The starting design is an antibody Fv directed at a heavy-metal-associated domain-containing protein from Geothrix. Its heavy chain lies along a target helix, and its light chain meets the neighbouring loops. All structures and binding effects described here are predictions, not measurements.

Target: MSSSITLSVPTMTCGHCVSTIRKALLGLGLAEARIDLKAKEVRIAAPASAVPGVLAALSAEGYPATTL

Starting design: VH: QVQLVQSGAEVKKPGSSVKVSCKASGGTSLIHADIWVRQAPGQGLEWMGRIISELGRINYAQKFQGRVTITADKSTTTAYMELSSLRSEDTAVYYCARMYFYNGPYGLSDWGQGTLVTVSS VL: DIQMTQSPSTLSASVGDRVTITCRASQSVGSYLAWYQQKPGKAPKLLIYKASSLYSGVPSRFSGSGSGTEFTLTISSLQPDDFATYYCQQSAGRTSTFGQGTKLEIK

Predicted starting complex, target first:
């Protein structure tokens, strides 16, 4: 089942970044993701097996991320 | 453990195009980026572009935008880089490489052997 | 594109020396920096990823540090096999950039 996974996104520095990241996550079916611009973190509800695909999608948009 | 095997050396005339292949064997089903890097004689490494074929996403370095085309064929596990309008300055060894996405980016852990492309009149 | 500047361009050292190579980015790259070793006629080899993570099979005398704009690669006790050219690479965006390289030569 899904688990809560927190991603560090150090290049997420502005509101435009948040919009781009949210759009990418929506394209993956992760509409309920929480984006914390101040902490530069994204929390998703997804199985562990989905994480590499999320990281690749964020990288493709210019927001490489690391699991915490 | 993935092996990346590239197509053989090529000699090209100015104004023509070259297409270099990079076939993966012994690979994994993990999502990855296929990256192209070149190195002119006696010079440093130059990042050209990448494809994340599972997502259909491609990014090119600004210097090569408009001249480089990167593609992949999942059925043959082969990536391709085509460079058009060749000039003598494009003489270089062209490498393919892979970056994986396990819990973050891993750097370029797998490299092909390189393909020498010589552009001369 | 983010510019990556390595220093020094050439470094002369003896077996057993501790050496440090520096890489500076024109803007923050977070921790998304890798280090590579390359010998003549061969493809580069990954040494360090995510600034400080040692890649599998790389000797522990190699270490990386830094974040943001300034990064170092350290070899704690230089061995004969370590004479090579070293490159840093940032991967903080859609595209990537290598530093110009540091050639490590025997003194």
């Amino acid at each position: 089942m899904s688990s809560s996974i927190t991603l560090s996104v150090p290049t997420m520095t502005c509101g435009h970044c948040v919009s781009t990241i949210r759009k990418a996550l929506l394209g993956l079916g992760l509409a309920e993701a929480r984006i914390d611009l101040k902490a530069k973190e994204v929390r998703i509800a997804a199985p562990a097996s989905a994480v590499p695909g999320v990281l690749a999608a964020l990288s493709a948009e210019g927001y490489p991320a690391t699991t915490l | 453990q993935v092996q990346l095997v590239q197509s053989g050396a090529e000699v090209k005339k100015p104004g023509s195009s070259v297409k270099v292949s990079c076939k993966a064997s012994g690979g994994t089903s993990l999502i990855h980026a296929d990256i192209w890097v070149r190195q002119a004689p006696g010079q440093g490494l130059e990042w050209m572009g990448r494809i994340i074929s599972e997502l259909g996403r491609i990014n090119y370095a600004q210097k090569f935008q408009g001249r480089v085309t990167i593609t992949a064929d999942k059925s043959t596990t082969t990536a391709y880089m085509e460079l058009s309008s060749l000039r003598s300055e494009d003489t270089a060894v062209y490498y393919c490489a892979r970056m994986y996405f396990y819990n973050g980016p891993y750097g370029l852990s797998d490299w092909g052997q390189g393909t020498l492309v010589t552009v001369s009149s | 594109d983010i510019q990556m500047t390595q220093s020094p361009s050439t470094l002369s050292a003896s077996v057993g020396d501790r050496v440090t190579i520096t890489c500076r980015a024109s803007q923050s790259v977070g921790s998304y920096l890798a280090w590579y070793q390359q010998k003549p006629g061969k493809a580069p080899k990954l040494l360090i990823y995510k600034a400080s993570s040692l890649y599998s099979g790389v000797p522990s005398r190699f270490s990386g540090s830094g974040s943001g704009t300034e990064f170092t690669l350290t070899i704690s006790s230089l061995q004969p096999d370590d004479f090579a050219t070293y490159y840093c690479q940032q991967s903080a965006g859609r595209t990537s950039t290598f530093g110009q390289g540091t050639k490590l030569e025997i003194k």

Numbering is sequential along each chain. Heavy I31, I52, L55 and F101 cover the helical stretch from target P52 to A60. Heavy R50 hydrogen-bonds to target S59, while heavy R57 and light R94 form salt bridges with target E61. Light Y32 rests on the loops around target P10 and P64, and heavy N103 hydrogen-bonds to target T67. Each mutant is compared with the parent sequence, meaning the best design up to that point.

The first mutant, heavy R57Q/light R94L, replaces both arginines paired with target E61; heavy R57 also packs against target A60. If these substitutions are introduced, binding is predicted to weaken sharply. No reliable pose emerges. Removing both positive partners of the glutamate is a plausible cause, though their shares cannot be separated here.

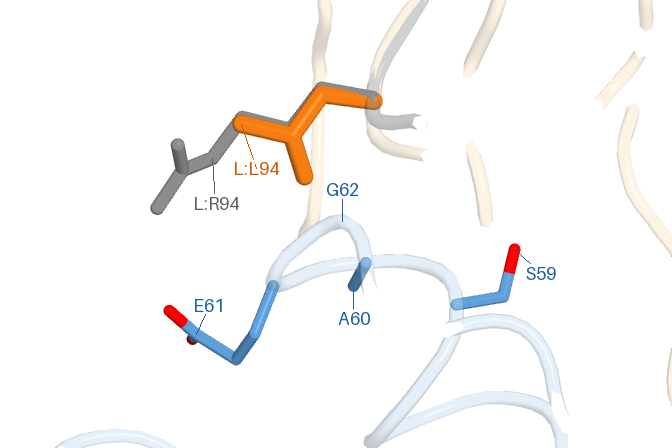
Light R94L laid onto the parent's pose near target S59 to G62, with the old side chain gray, the new one orange and target residues blue. Throughout, dashed lines are the polar contacts of just the one model drawn; some don't hold up in repeat predictions, and the text doesn't count them.

Light R94F alone replaces an arginine that touches the side chain of target E61 and hydrogen-bonds to its backbone. The mutant behaves as a severely compromised binder in the prediction, without a dependable pose. A phenyl ring offers bulk but neither charge nor hydrogen-bond donors, which this site probably needs.

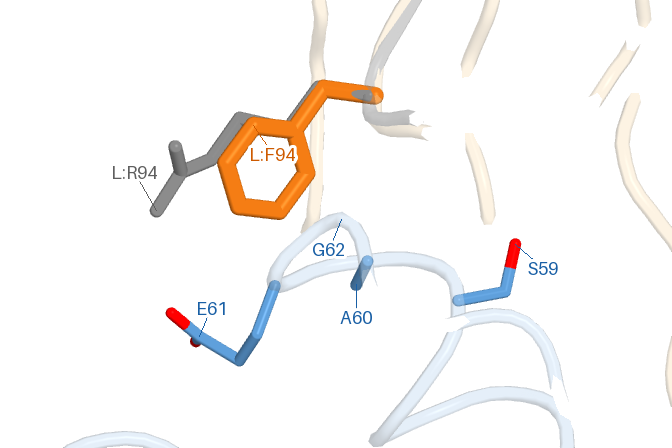
Light R94F laid onto the parent's pose near target S59 to G62.

Heavy I31F/R57V changes the isoleucine on target P52 and A56 and the arginine on target A60 and E61. This binder is expected to stick less well than the parent sequence. Heavy F31 adds target G53, heavy V57 keeps only A60, and heavy Y106 gains contacts with target P64 and A65. The extra packing may not repay the lost salt bridge, but neither substitution is isolated.

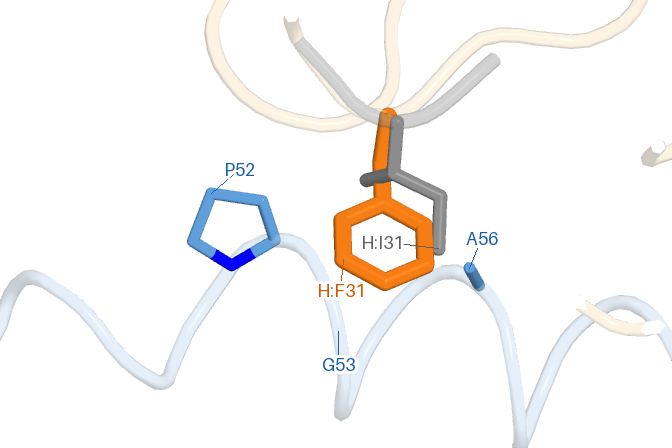
Heavy I31F with target P52, G53 and A56.

Light G30T puts a side chain on a CDR-L1 position that has no consistent target contact. With it, predicted binding improves. The threonine packs against target P10, probably extending the nonpolar contact that light Y32 makes there. It joins the parent sequence.

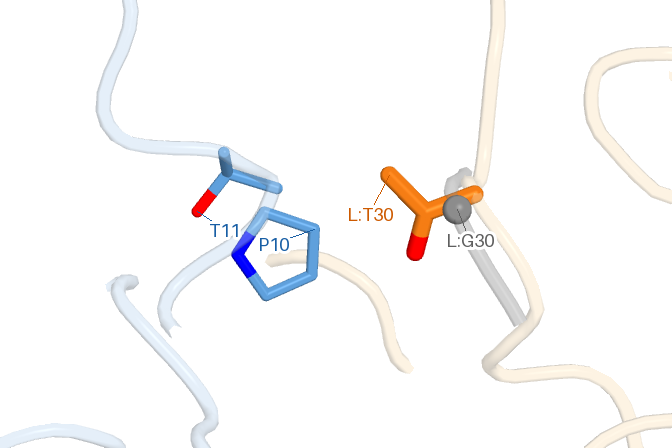
Light G30T with target P10 and T11.

Light Y32D replaces the tyrosine that lies on target P10 and P64 and hydrogen-bonds to T66 and the P64 backbone. The mutant is modelled as a much poorer binder and finds no convincing pose. A short, charged side chain seems ill suited to covering two prolines.

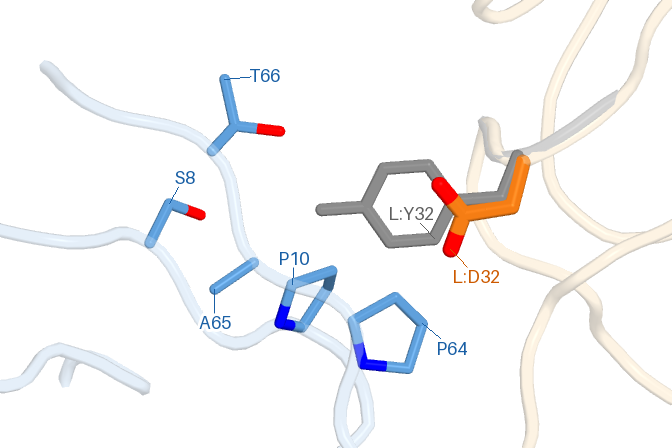
Light Y32D laid onto the parent's pose near target P10, P64 and T66.

Light R94T again changes the arginine bound to target E61. The binder is predicted to hold far less well than the parent sequence, and its placement is uncertain. Threonine is polar but short and neutral, so the site appears to need arginine's reach, its charge or both.

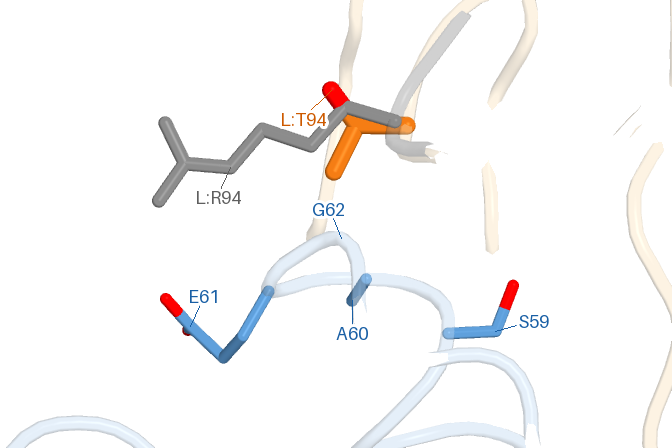
Light R94T laid onto the parent's pose near target S59 to G62.

Heavy I31F/light Y32S alters the isoleucine now touching target P52, G53 and A56, along with the tyrosine over the loop prolines. Computed binding falls steeply, leaving no trustworthy pose. Heavy F31 allowed a pose earlier, so suspicion falls on the lost light-chain ring, although both substitutions may contribute.

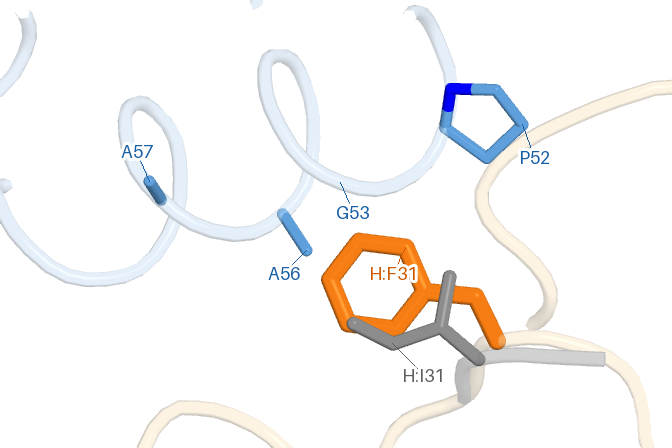
Heavy I31F laid onto the parent's pose near target P52, G53, A56 and A57.

Heavy Y102F removes the hydroxyl from a CDR-H3 tyrosine that only grazes target V51, P52 and L55. The mutant is predicted to be a badly compromised binder, with no settled pose. Such faint contacts do not explain so large an effect.

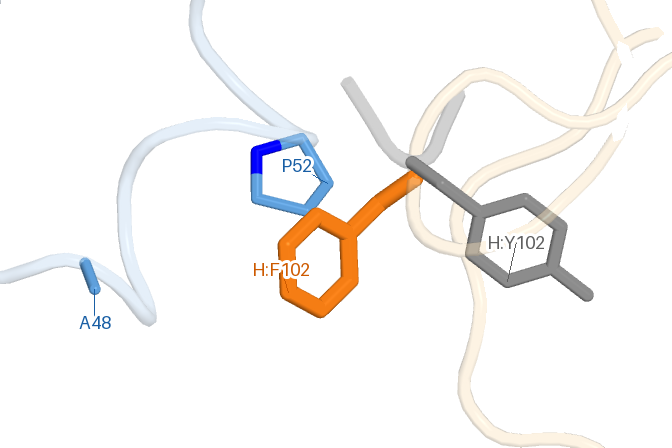
Heavy Y102F laid onto the parent's pose near target A48 and P52.

Light Y32Q exchanges the ring on target P10 and P64 for a flexible amide. This binder is expected to stick far worse than the parent sequence and cannot be placed reliably. Glutamine can still hydrogen-bond, which suggests that the tyrosine's broad, flat face is what counts.

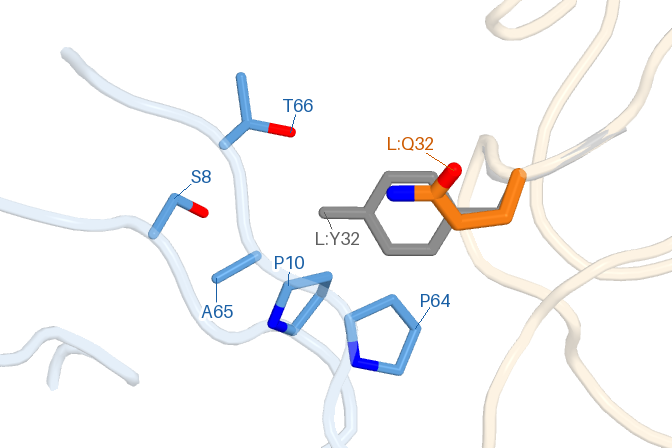
Light Y32Q laid onto the parent's pose near target P10, P64 and T66.

Heavy R50T shortens the arginine that hydrogen-bonds to target S59, including its backbone. If it is introduced, binding is predicted to weaken greatly. No credible pose remains. Threonine probably cannot span the distance to the helix or fill the space the arginine leaves.

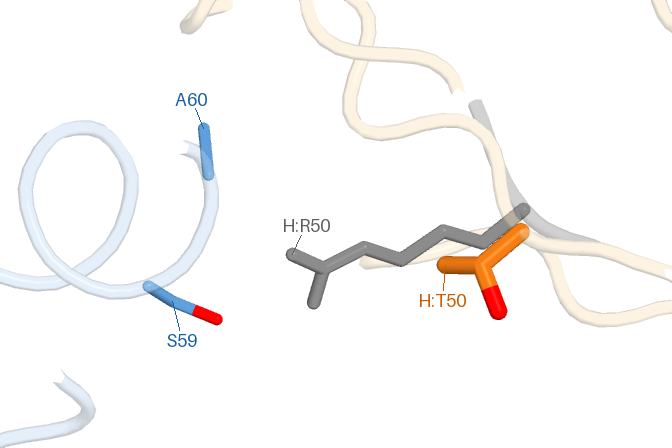
Heavy R50T laid onto the parent's pose near target S59 and A60.

Light A92V enlarges a CDR-L3 residue that brushes target T11, G62 and P64. The mutant behaves as an improved binder in the model. Valine makes the same faint contacts, so the reason is unclear, though it may fill space or steady the loop. It is carried forward alongside light G30T.

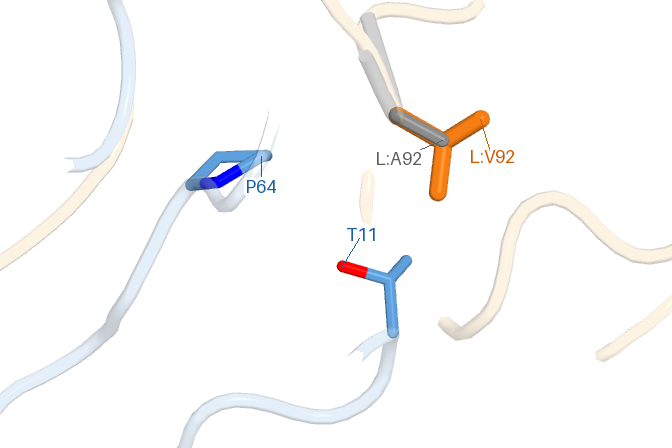
Light A92V with target T11 and P64.

Heavy Y102D places an acid where tyrosine skims target V51, P52 and L55. The binder is predicted to attach less well than the parent sequence. Aspartate only grazes P52; heavy N103 stops packing on target T67, while light Y32 picks up target A65. Both replacements favor keeping this tyrosine, but the contacts do not explain why phenylalanine, in an earlier parent, costs more.

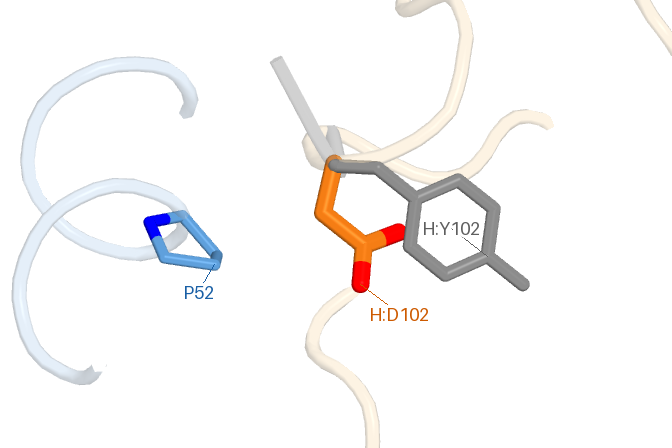
Heavy Y102D with target P52.

Light T30F/Y32F changes both residues on target P10, including the tyrosine that hydrogen-bonds to target P64 and T66. With this pair, predicted binding stays about the same. Light F30 touches target P10 and T11, and light F32 packs on P10, P64 and T66 without hydrogen bonds. The ring thus seems more important than its hydroxyl, although the two substitutions could offset each other. Neither is adopted from this mutant.

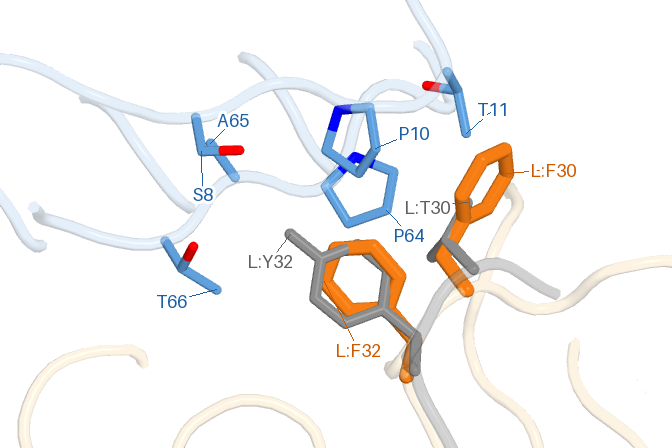
Light T30F/Y32F with target P10, T11, P64 and T66.

Light Y32P swaps the same tyrosine, with its packing and hydrogen bonds, for proline. The mutant is computed to be a far weaker binder and lacks a reliable pose. Like aspartate, serine and glutamine, proline offers no aromatic face, and it may also distort the loop.

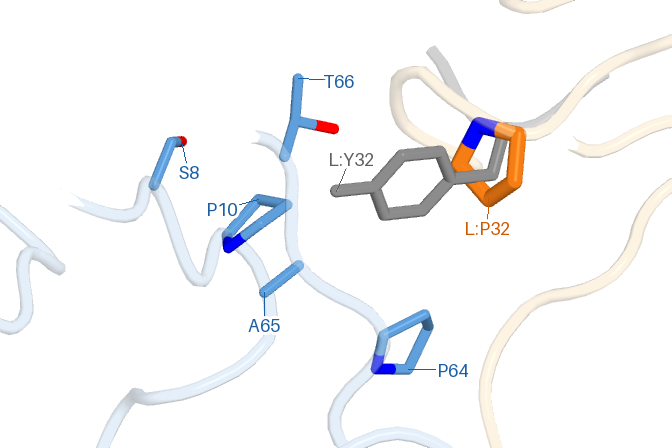
Light Y32P laid onto the parent's pose near target P10, P64 and T66.

Heavy L30E/light Y32F changes a leucine with no lasting target contact and the tyrosine on target P10 and P64. This binder is predicted to stick better than the parent sequence. Heavy E30 just brushes target P52, and light F32 keeps both prolines without the hydrogen bonds. Heavy Y102 now packs against target V51, P52 and L55, while heavy R50 loses its bonds to target S59 and heavy L55 leaves target A57. A slight reseating may account for the gain, which cannot be assigned to either substitution. Both enter the parent sequence.

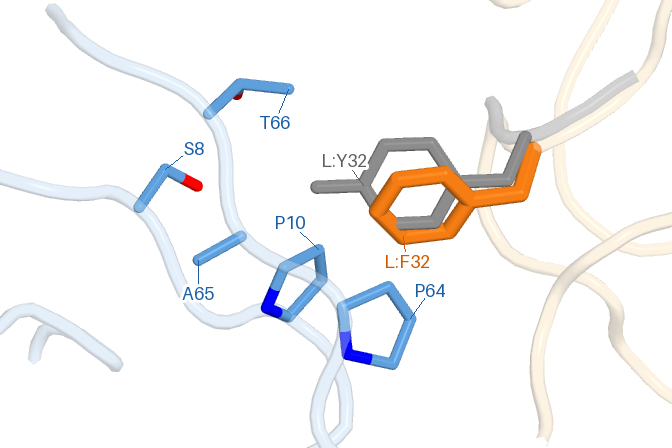
Light Y32F with target P10, P64 and T66.

Heavy R57Y replaces an arginine that packs on target A60, hydrogen-bonds to its backbone and pairs with E61. If it is introduced, binding is expected to weaken. Tyrosine touches target A57, A60 and E61 but makes neither polar interaction. Heavy I31, heavy L55 and light F32 gain some packing, while heavy Y102 loses target V51, L55 and T67. As with valine here, packing apparently cannot replace the charge pair.

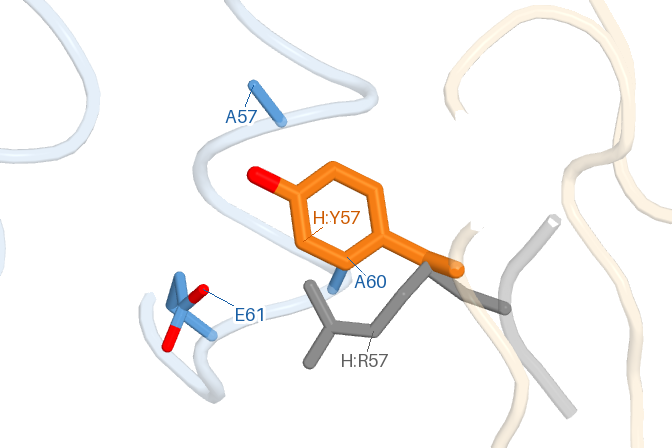
Heavy R57Y with target A57, A60 and E61.

The best design overall carries heavy L30E and light G30T/Y32F/A92V. It is predicted to bind far better than the starting design, with a confidently modelled interface.

Final design: VH: QVQLVQSGAEVKKPGSSVKVSCKASGGTSEIHADIWVRQAPGQGLEWMGRIISELGRINYAQKFQGRVTITADKSTTTAYMELSSLRSEDTAVYYCARMYFYNGPYGLSDWGQGTLVTVSS VL: DIQMTQSPSTLSASVGDRVTITCRASQSVTSFLAWYQQKPGKAPKLLIYKASSLYSGVPSRFSGSGSGTEFTLTISSLQPDDFATYYCQQSVGRTSTFGQGTKLEIK

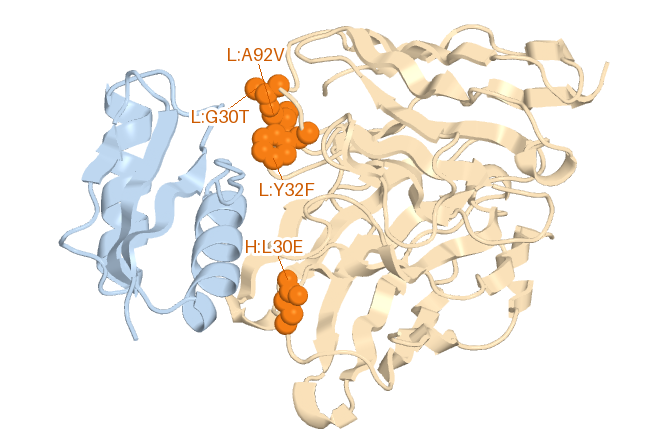
The final complex, with the target pale blue, the binder pale orange and side chains that differ from the start as orange spheres.

For this target, the predictions favor nonpolar cover on the helix, arginines near its end and an aromatic ring over the loop prolines. Heavy I31, I52, L55, F101 and Y102 cover the helix from target V51 to A60, though I52, L55 and F101 remain untested. Heavy R57 supplies the salt bridge to target E61, and light R94 ends up hydrogen-bonding to the A60 and E61 backbone. Light 32 suits phenylalanine or tyrosine against target P10 and P64, helped by threonine at light 30 and valine at light 92. Heavy Y106 and light K50, also untested, add packing and hydrogen bonds around target A65 and T66.

The predictions argue against neutral replacements for heavy R57 or light R94 and against nonaromatic residues at light 32. They also favor keeping heavy Y102 and heavy R50, even though the arginine's bonds to target S59 are absent from the final model.